User: My target is a bacterial histidine kinase, possibly just one domain of it, and my starting design is a 71-residue minibinder.

Target: MKEMLEIFRCHTLDCSHNGAYFNRMNRHLQNNNGENKGTQALQLAELIIDNSPAILFRRLAADDPKQRKMVYVSPNISRFGYQAEDFLNDTIMFRDIVYPGDSKRTLKEIKKFVEKNIETYTQIYRIITRSGEVRWVEDCTSIYVDAATDTRYYQGIVTDIHERKVAEEKLQIEQERLKKHMG

Starting design: SVIDEVVDVLAENYQIKDKEKLKKEIEEMPLIQVFQFVAVQKLFLKNAKSEREKRIKKMLEDVLLKLHEKL

This is the structural model for those sequences.
């Protein structure tokens, strides 16, 4: 549980939202006439996640790729031009949007994590947006096995890290340039 | 307490035996992060089919409301 909590602690909405934002959204929902408090709390939770750069997912594990179904993906997948329904209805597999040059590597990494009984892991890889743009993502995944059904789930968040990767590459190039100029 | 209820439902959902360790981990979190984490767990069960998962989803909804009231 600690590792799963850590995924969401590091990517929590409080890192990108303050109490004033939470209170504005909460007040907005309370002013609506559809005032079941359970419904308002759920609407607030969804709204906070939808405004997050982190894309929430849960998918089934299976030996047969056709059985590897998306159980949940948050609507903010639309930041990459996709709709959640595309994945939930099996129109698109998430594997299909992984940059081809990263596809085999990421599968091999998951196989090794499973073989070593690693239950929480991070992968960095590229995806292709619906418009054809290549973007870097950080995939923080926890593996959960439901003992009652023997069902294995992969769940976590995918975060767009493209701007960070570009800035890091620019800094690396500049540092190498300075070393050559000074050396 | 609401934290004890969070611990109970998470332990049920993930079949965790060491509730004291879980409670300490939850107590280290700001309440808004606990709210967010419970909300994520409920969203993972949005399309729940089994009676066990439907029951846990209802427990998560109840805890989420109580967390919201304290925020």
């Amino acid at each position: 549980m600690k590792e799963m909590l850590e995924i969401f602690r590091c990517h929590t909405l409080d890192c990108s939202h303050n109490g004033a934002y939470f209170n504005r959204m909460n007040r907005h929902l309370q002013n609506n006439n559809g005032e079941n408090k359970g419904t308002q709390a759920l609407q607030l939770a969804e709204l906070i996640i939808d405004n997050s750069p982190a894309i929430l997912f849960r998918r089934l594990a299976a030996d047969d790729p056709k059985q590897r179904k998306m159980v949940y993906v948050s609507p903010n997948i639309s930041r990459f031009g996709y709709q959640a329904e595309d994945f939930l209805n099996d129109t698109i597999m998430f594997r299909d949007i992984v940059y081809p040059g990263d596809s085999k590597r990421t599968l091999k990494e998951i196989k090794k994590f499973v073989e070593k009984n690693i239950e929480t892991y991070t992968q960095i890889y590229r995806i292709i947006t619906r418009s054809g743009e290549v973007r870097w993502v950080e995939d923080c995944t926890s593996i959960y096995v439901d003992a009652a059904t023997d069902t294995r789930y992969y769940q976590g968040i995918v975060t767009d890290i493209h701007e960070r990767k570009v800035a890091e590459e620019k800094l690396q190039i500049e540092q190498e340039r300075l070393k050559k100029h000074m050396g | 307490s609401v934290i004890d209820e969070v611990v109970d439902v998470l332990a049920e959902n993930y079949q965790i035996k060491d509730k004291e360790k879980l409670k300490k981990e939850i107590e280290e979190m700001p309440l808004i992060q606990v709210f967010q984490f419970v909300a994520v767990q409920k969203l993972f069960l949005k399309n729940a089919k089994s009676e066990r998962e439907k029951r846990i989803k209802k427990m998560l909804e109840d805890v989420l409301l109580k967390l919201h009231e304290k925020l």

How does the design sit?

Model: All the structures and outcomes here are computed, not measured. The binder's third helix lies across the site, with Phe35, Val40, Leu43 and Phe44 against a largely hydrophobic target surface that includes Phe8, Phe22, Ala45, Ile49 and Leu56. The first two helices meet the target's N-terminal helix, and the binder's Tyr14 hydrogen-bonds to target Gln155. From the fourth helix, Arg52 forms a salt bridge with target Asp146. This design is our initial reference, the standard a trial is compared with.

User: What does mutating phenylalanine 44 to tryptophan do?

Model: It is predicted to boost binding. The binder's Phe44 rests against target Phe8, Phe57, Arg58 and Gln155. Trp44 keeps Gln155, packs instead with His11, Leu56 and Gly156, and hydrogen-bonds to the backbone of Phe57 and Gly156. The indole probably suits this spot because it combines a broad surface with an NH donor, which phenylalanine lacks. Nearby, binder Ser50 gains a hydrogen bond to target Asp146. This variant becomes the reference.

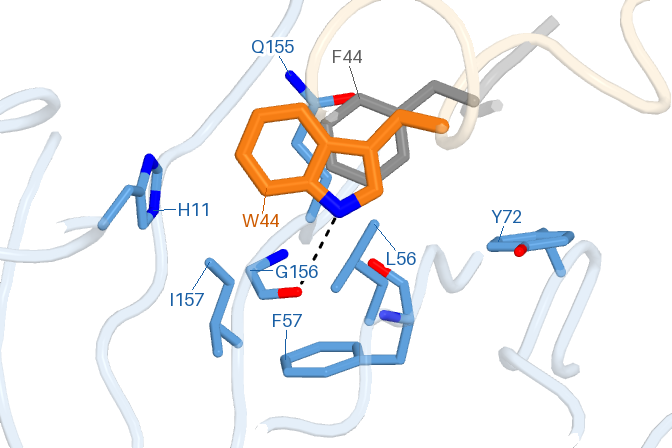
Phenylalanine 44 to tryptophan, with the old side chain gray, the new one orange and target residues, including His11, Leu56, Phe57 and Gly156, blue. Only one of the repeated predictions is pictured each time, with dashes for its possible hydrogen bonds; the text counts only contacts that most of the models share.

User: And serine 50 to arginine?

Model: That mutation is predicted to be very harmful. The binder's Ser50 hydrogen-bonds to target Asp146 from a loop, whereas the arginine variant has no reliable placement on the target. A positive charge near an aspartate looks attractive, but the long side chain may not fit where a small hydroxyl does. Ser50 stays.

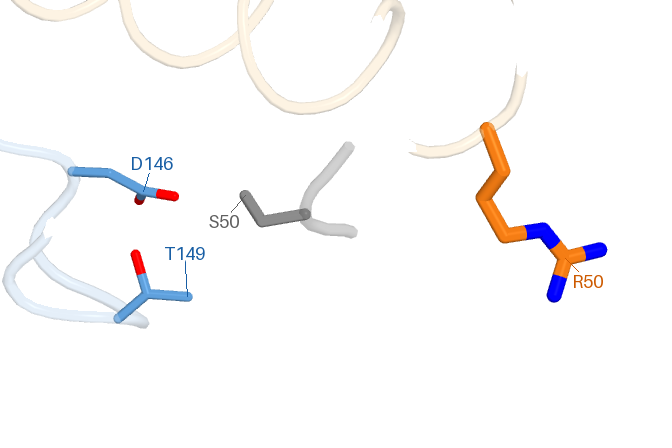
Serine 50 to arginine, overlaid on the reference pose near target Asp146 and Thr149.

User: What about methionine 29 to serine?

Model: Predicted binding diminishes sharply, so the methionine is kept. In the reference, binder Met29 reaches from a loop to target Phe8; with serine, the complex is too uncertain to read contacts from. Removing a long hydrophobic side chain may cost both that packing and support for the loop.

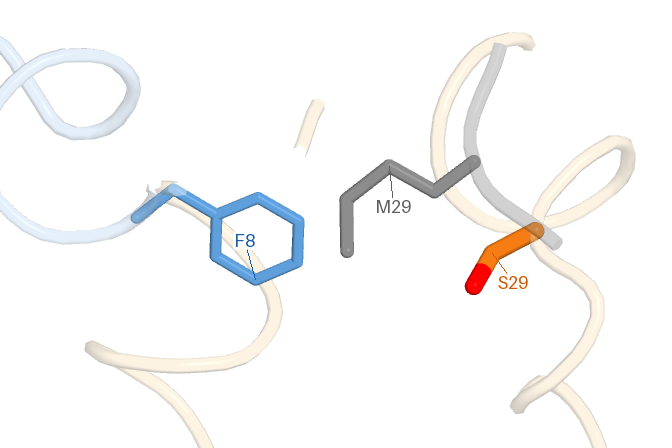
Methionine 29 to serine, superimposed on the reference pose beside target Phe8.

User: How does glutamate 25 to isoleucine fare?

Model: It is predicted to be harmful. Either residue, on the binder's second helix, touches target Leu5, so the greasier side chain finds no new partner. Binder Tyr14 also loses contact with target Met4, though these small differences do not clearly explain the result. Glu25 remains.

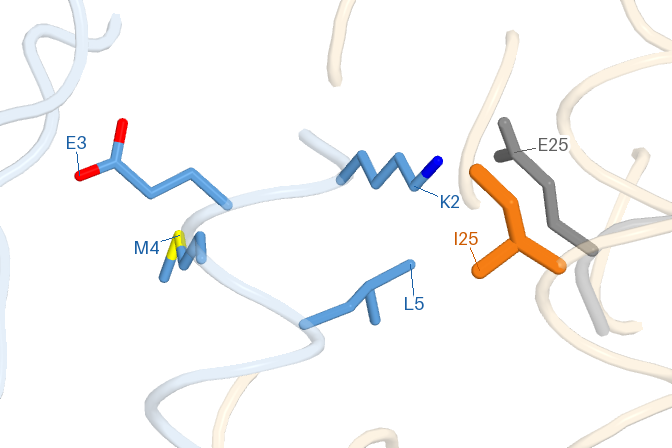
Glutamate 25 to isoleucine, with target Lys2, Glu3, Met4 and Leu5.

User: Suppose we change tryptophan 44 to tyrosine.

Model: This is predicted to diminish binding. Binder Tyr44 still hydrogen-bonds to the backbone of target Gly156, but gives up the bond to Phe57 and the packing with His11 and Leu56. It lies against Phe57, Arg58 and Gln155, much as phenylalanine does. Since both single rings trail tryptophan, the indole's size and shape seem to matter, beyond simply offering a donor. Trp44 stays.

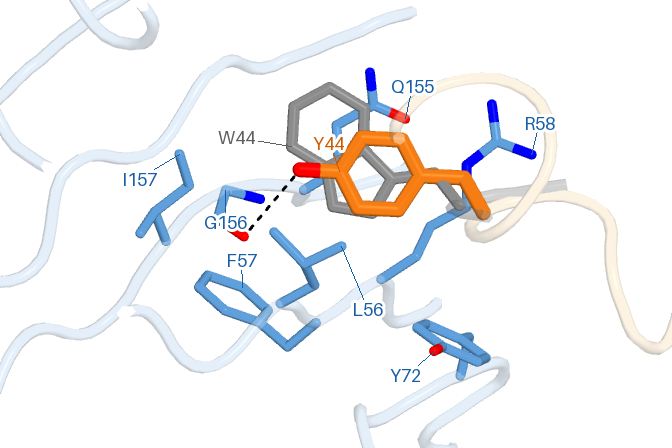
Tryptophan 44 to tyrosine, among target Leu56, Phe57, Arg58, Gln155 and Gly156.

User: What happens with lysine 21 to histidine?

Model: The mutation is predicted to be harmless, with no real gain either. Neither side chain, on the binder's second helix, holds a lasting contact with the target in this comparison, which probably explains the tolerance. The reference keeps its lysine.

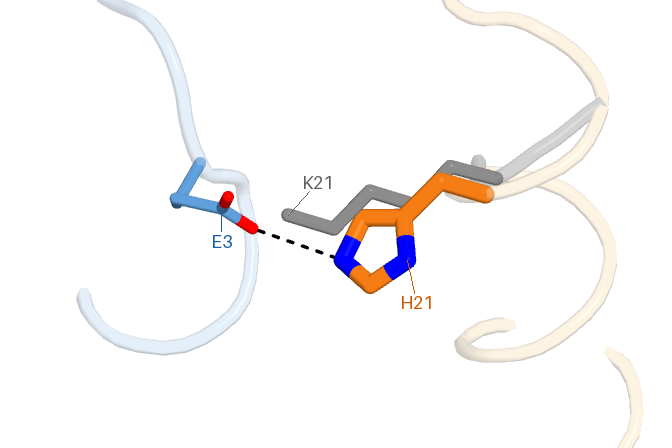
Lysine 21 to histidine, near target Glu3.

User: What if one trial combines lysine 42 to tyrosine and leucine 43 to asparagine?

Model: Together they are predicted to be helpful. On the binder's third helix, Lys42 only grazes target Leu42 and Glu46, while Tyr42 settles against that leucine. Binder Leu43 packs with target Glu46, Ile49 and Leu56; Asn43 exchanges these for contact with Tyr72 and a hydrogen bond to the Ala45 backbone. The binder's Lys46 also gains a salt bridge with target Glu46.

A ring covering a leucine and an amide satisfying a backbone group both make chemical sense, but the trial cannot divide the credit. Both mutations pass into the new reference.

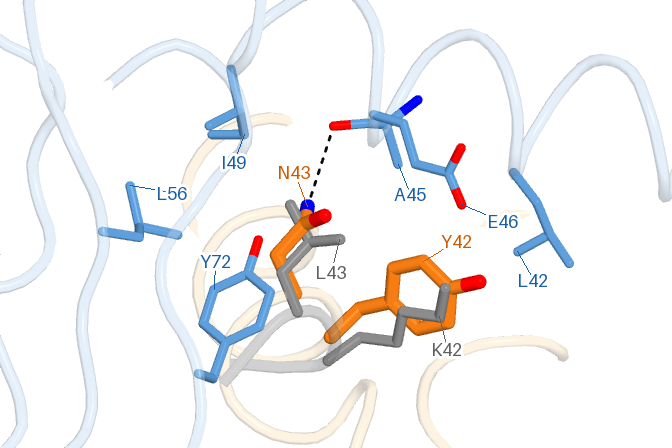
Lysine 42 to tyrosine and leucine 43 to asparagine, with target Leu42, Ala45, Glu46, Ile49 and Tyr72.

User: How about asparagine 13 to isoleucine with asparagine 43 to glycine?

Model: The pair is predicted to diminish binding. On the binder's first helix, Ile13 still touches target Tyr144 but cannot hydrogen-bond to it as Asn13 does. Binder Gly43 loses the bond to the target's Ala45 backbone and only brushes Ile49, Leu56 and Tyr72. Glycine may also loosen the helix. Either mutation could be responsible, and neither is kept.

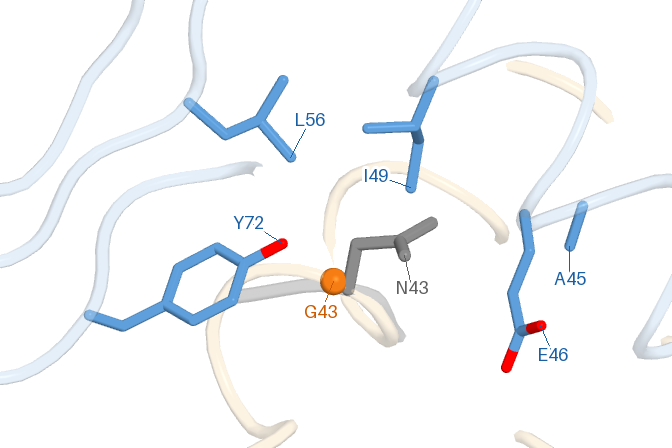
Asparagine 43 to glycine, with target Ala45, Ile49, Leu56 and Tyr72.

User: And tyrosine 42 to proline with arginine 52 to lysine?

Model: These are predicted to be severely harmful, leaving no dependable binding pose. In the reference, binder Tyr42 covers target Leu42, while binder Arg52 hydrogen-bonds to target Tyr144, pairs with Asp146 and lies along Ala147 and Ala148. Proline could disrupt the third helix, and lysine keeps the charge without arginine's broad hydrogen-bonding head. Their effects cannot be separated, and the reference stands.

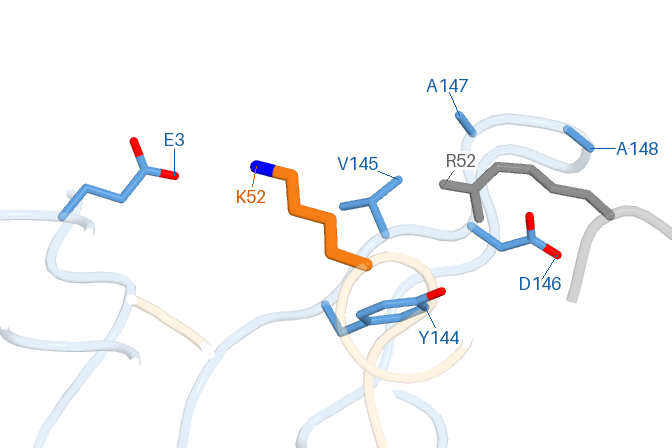
Arginine 52 to lysine, laid over the reference pose by target Tyr144, Asp146, Ala147 and Ala148.

User: What comes of phenylalanine 35 to glutamine plus arginine 52 to glutamate?

Model: Binding is predicted to diminish. Binder Phe35 spans target Phe22, Leu44, Ala45 and Ile48, of which Gln35 retains only Ile48. Binder Glu52 has no stable partner, plausibly because target Asp146 repels it. The binder also shifts, and its Asn13 and Tyr14 come away from target Tyr144. Lost packing and reversed charge may both contribute, and both mutations are dropped.

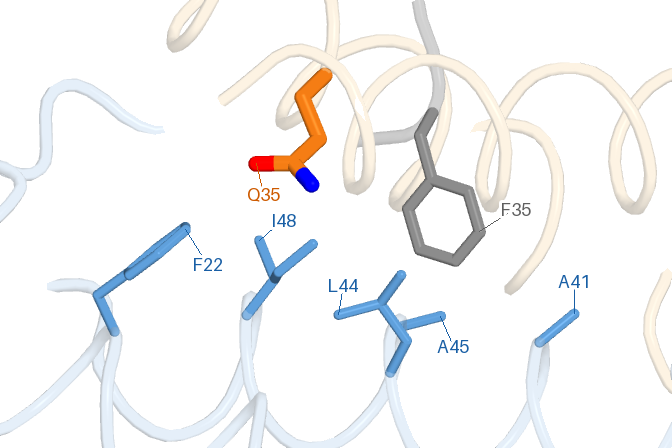
Phenylalanine 35 to glutamine, facing target Phe22, Leu44, Ala45 and Ile48.

User: What about alanine 39 to leucine together with glutamate 53 to tryptophan?

Model: A large loss of binding is predicted, and the variant cannot be placed with confidence. Binder Ala39 sits against target Ala45 and Ile48, where leucine may be too bulky. Binder Glu53 lies near the like-charged target Asp146, but also forms a salt bridge with Arg58 that tryptophan cannot make. Crowding at either position is possible. The reference is unchanged.

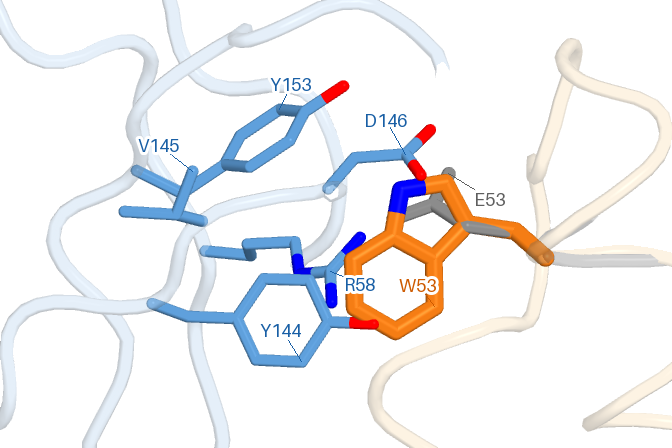
Glutamate 53 to tryptophan, set on the reference pose near target Arg58, Tyr144 and Asp146.

User: How do phenylalanine 35 to histidine and leucine 71 to arginine fare?

Model: This combination is predicted to be harmful and is not carried forward. Binder His35 keeps target Leu44 and Ile48 but loses Phe22 and Ala45. At the binder's C-terminus, Arg71 touches target Phe22 just as Leu71 does. Both mutations bring polarity to a hydrophobic patch. As with glutamine, the outcome suggests that position 35 prefers a nonpolar ring, although neither trial changes it alone.

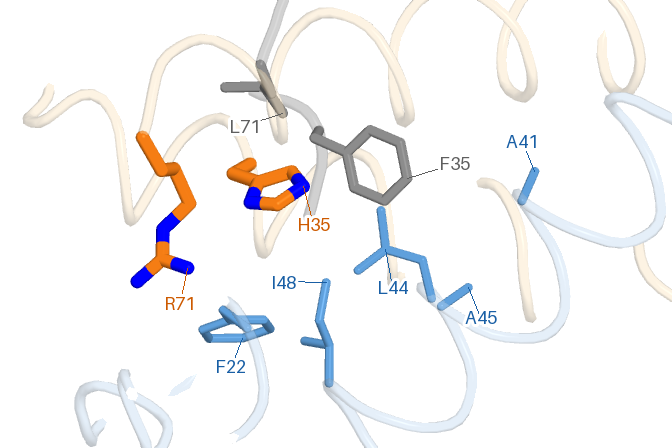
Phenylalanine 35 to histidine and leucine 71 to arginine, around target Phe22, Leu44, Ala45 and Ile48.

User: And tyrosine 14 to phenylalanine with glutamine 36 to asparagine?

Model: They are predicted to be harmless, leaving things about level. Binder Phe14 loses tyrosine's hydrogen bond to target Gln155, but keeps the packing with Ile7, His11 and Tyr144 and adds Phe8. Binder Asn36 touches target Ile48, as Gln36 does. The ring at 14 appears more important than its hydroxyl, though the added packing may compensate. Neither mutation is adopted.

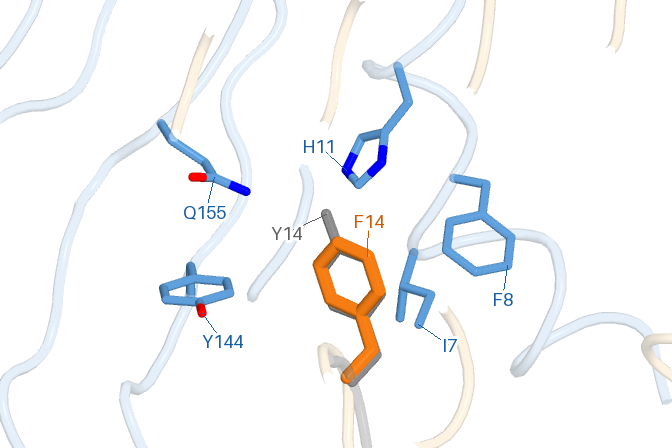
Tyrosine 14 to phenylalanine, with target Ile7, Phe8, His11, Tyr144 and Gln155.

User: What does glutamine 41 to arginine do?

Model: Predicted binding is essentially unchanged. On the binder's third helix, Gln41 hydrogen-bonds to target His11, whereas Arg41 reaches the backbone of Ile7. The binder's Trp44 loses contact with target His11 and its Tyr14 loses the bond to Gln155, while its Ile16 gains packing with Ile7. The exchanges seem to balance, and Gln41 stays.

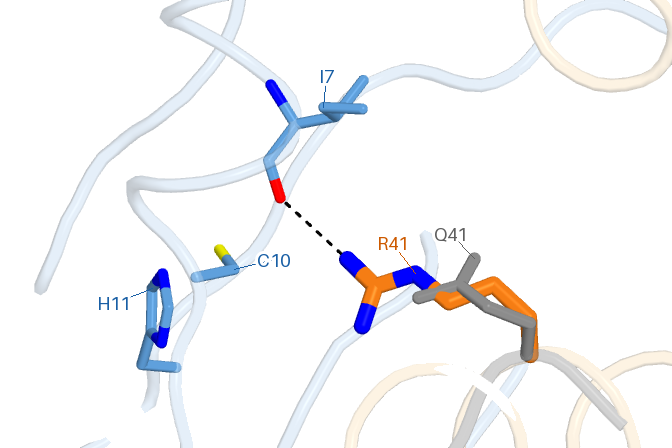
Glutamine 41 to arginine, beside target Ile7, Cys10 and His11.

User: What about lysine 46 to tryptophan with glutamate 61 to lysine?

Model: These mutations are predicted to diminish binding. In the binder's loop, Trp46 preserves lysine's contact with target Tyr72 but forfeits the salt bridge to Glu46. On the fourth helix, Lys61 touches target Leu42 as Glu61 does, while binder Leu64 slips off that leucine. The missing charge pair is a plausible cause, but the change at 61 may matter too. The reference holds.

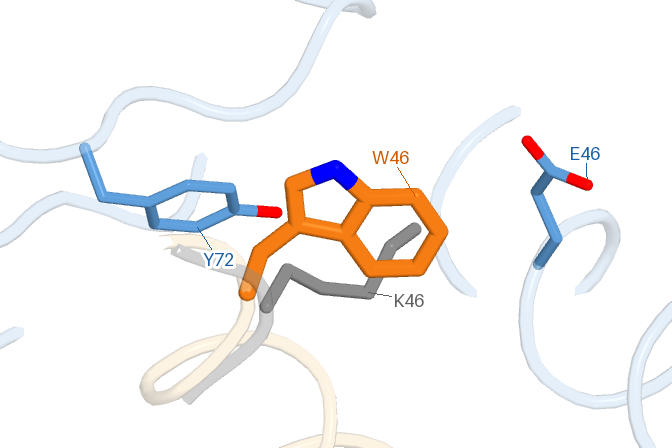
Lysine 46 to tryptophan, next to target Glu46 and Tyr72.

User: And isoleucine 32 to valine?

Model: It is predicted to be harmless but brings no advantage. Both residues, early in the binder's third helix, pack against target Phe22, so the slightly smaller hydrophobic side chain appears sufficient. The reference retains Ile32.

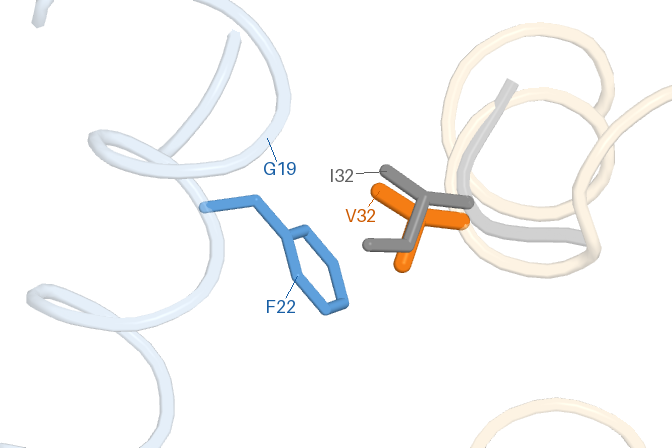
Isoleucine 32 to valine, with target Gly19 and Phe22.

User: Which design is best overall, and what does this target want?

Model: The best carries phenylalanine 44 to tryptophan, lysine 42 to tyrosine and leucine 43 to asparagine. It is predicted to bind far better than the starting design, with a confidently modelled interface.

Final design: SVIDEVVDVLAENYQIKDKEKLKKEIEEMPLIQVFQFVAVQYNWLKNAKSEREKRIKKMLEDVLLKLHEKL

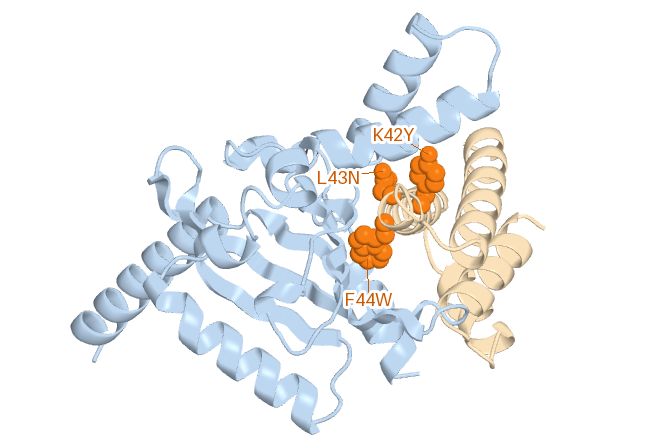
The whole final complex, with the target pale blue, the binder pale orange and the mutated side chains as orange spheres.

The predictions favor an interface built around the binder's third helix. The clearest preference is for tryptophan at 44, packing with target His11 and Leu56 and hydrogen-bonding to the strand backbone. Tyr42 and Asn43 are favored as a pair, facing target Leu42, Ala45 and Tyr72. In the binder's loops, hydrophobic Met29 and small, polar Ser50 are worth keeping.

Paired trials suggest, less firmly, a nonpolar ring at binder position 35, a small residue at 39 and Asn13 against target Tyr144. They also support complementary charges: binder Lys46, Arg52 and Glu53 opposite target Glu46, Asp146 and Arg58, respectively. Binder positions 14, 21, 32, 36 and 41 tolerate the substitutions tried.

The predictions argue against a smaller ring at 44, serine at 29, arginine at 50 and isoleucine at 25. More tentatively, they discourage proline or glycine within the third helix, polar residues on the patch around target Phe22, and mutations that break the salt bridges.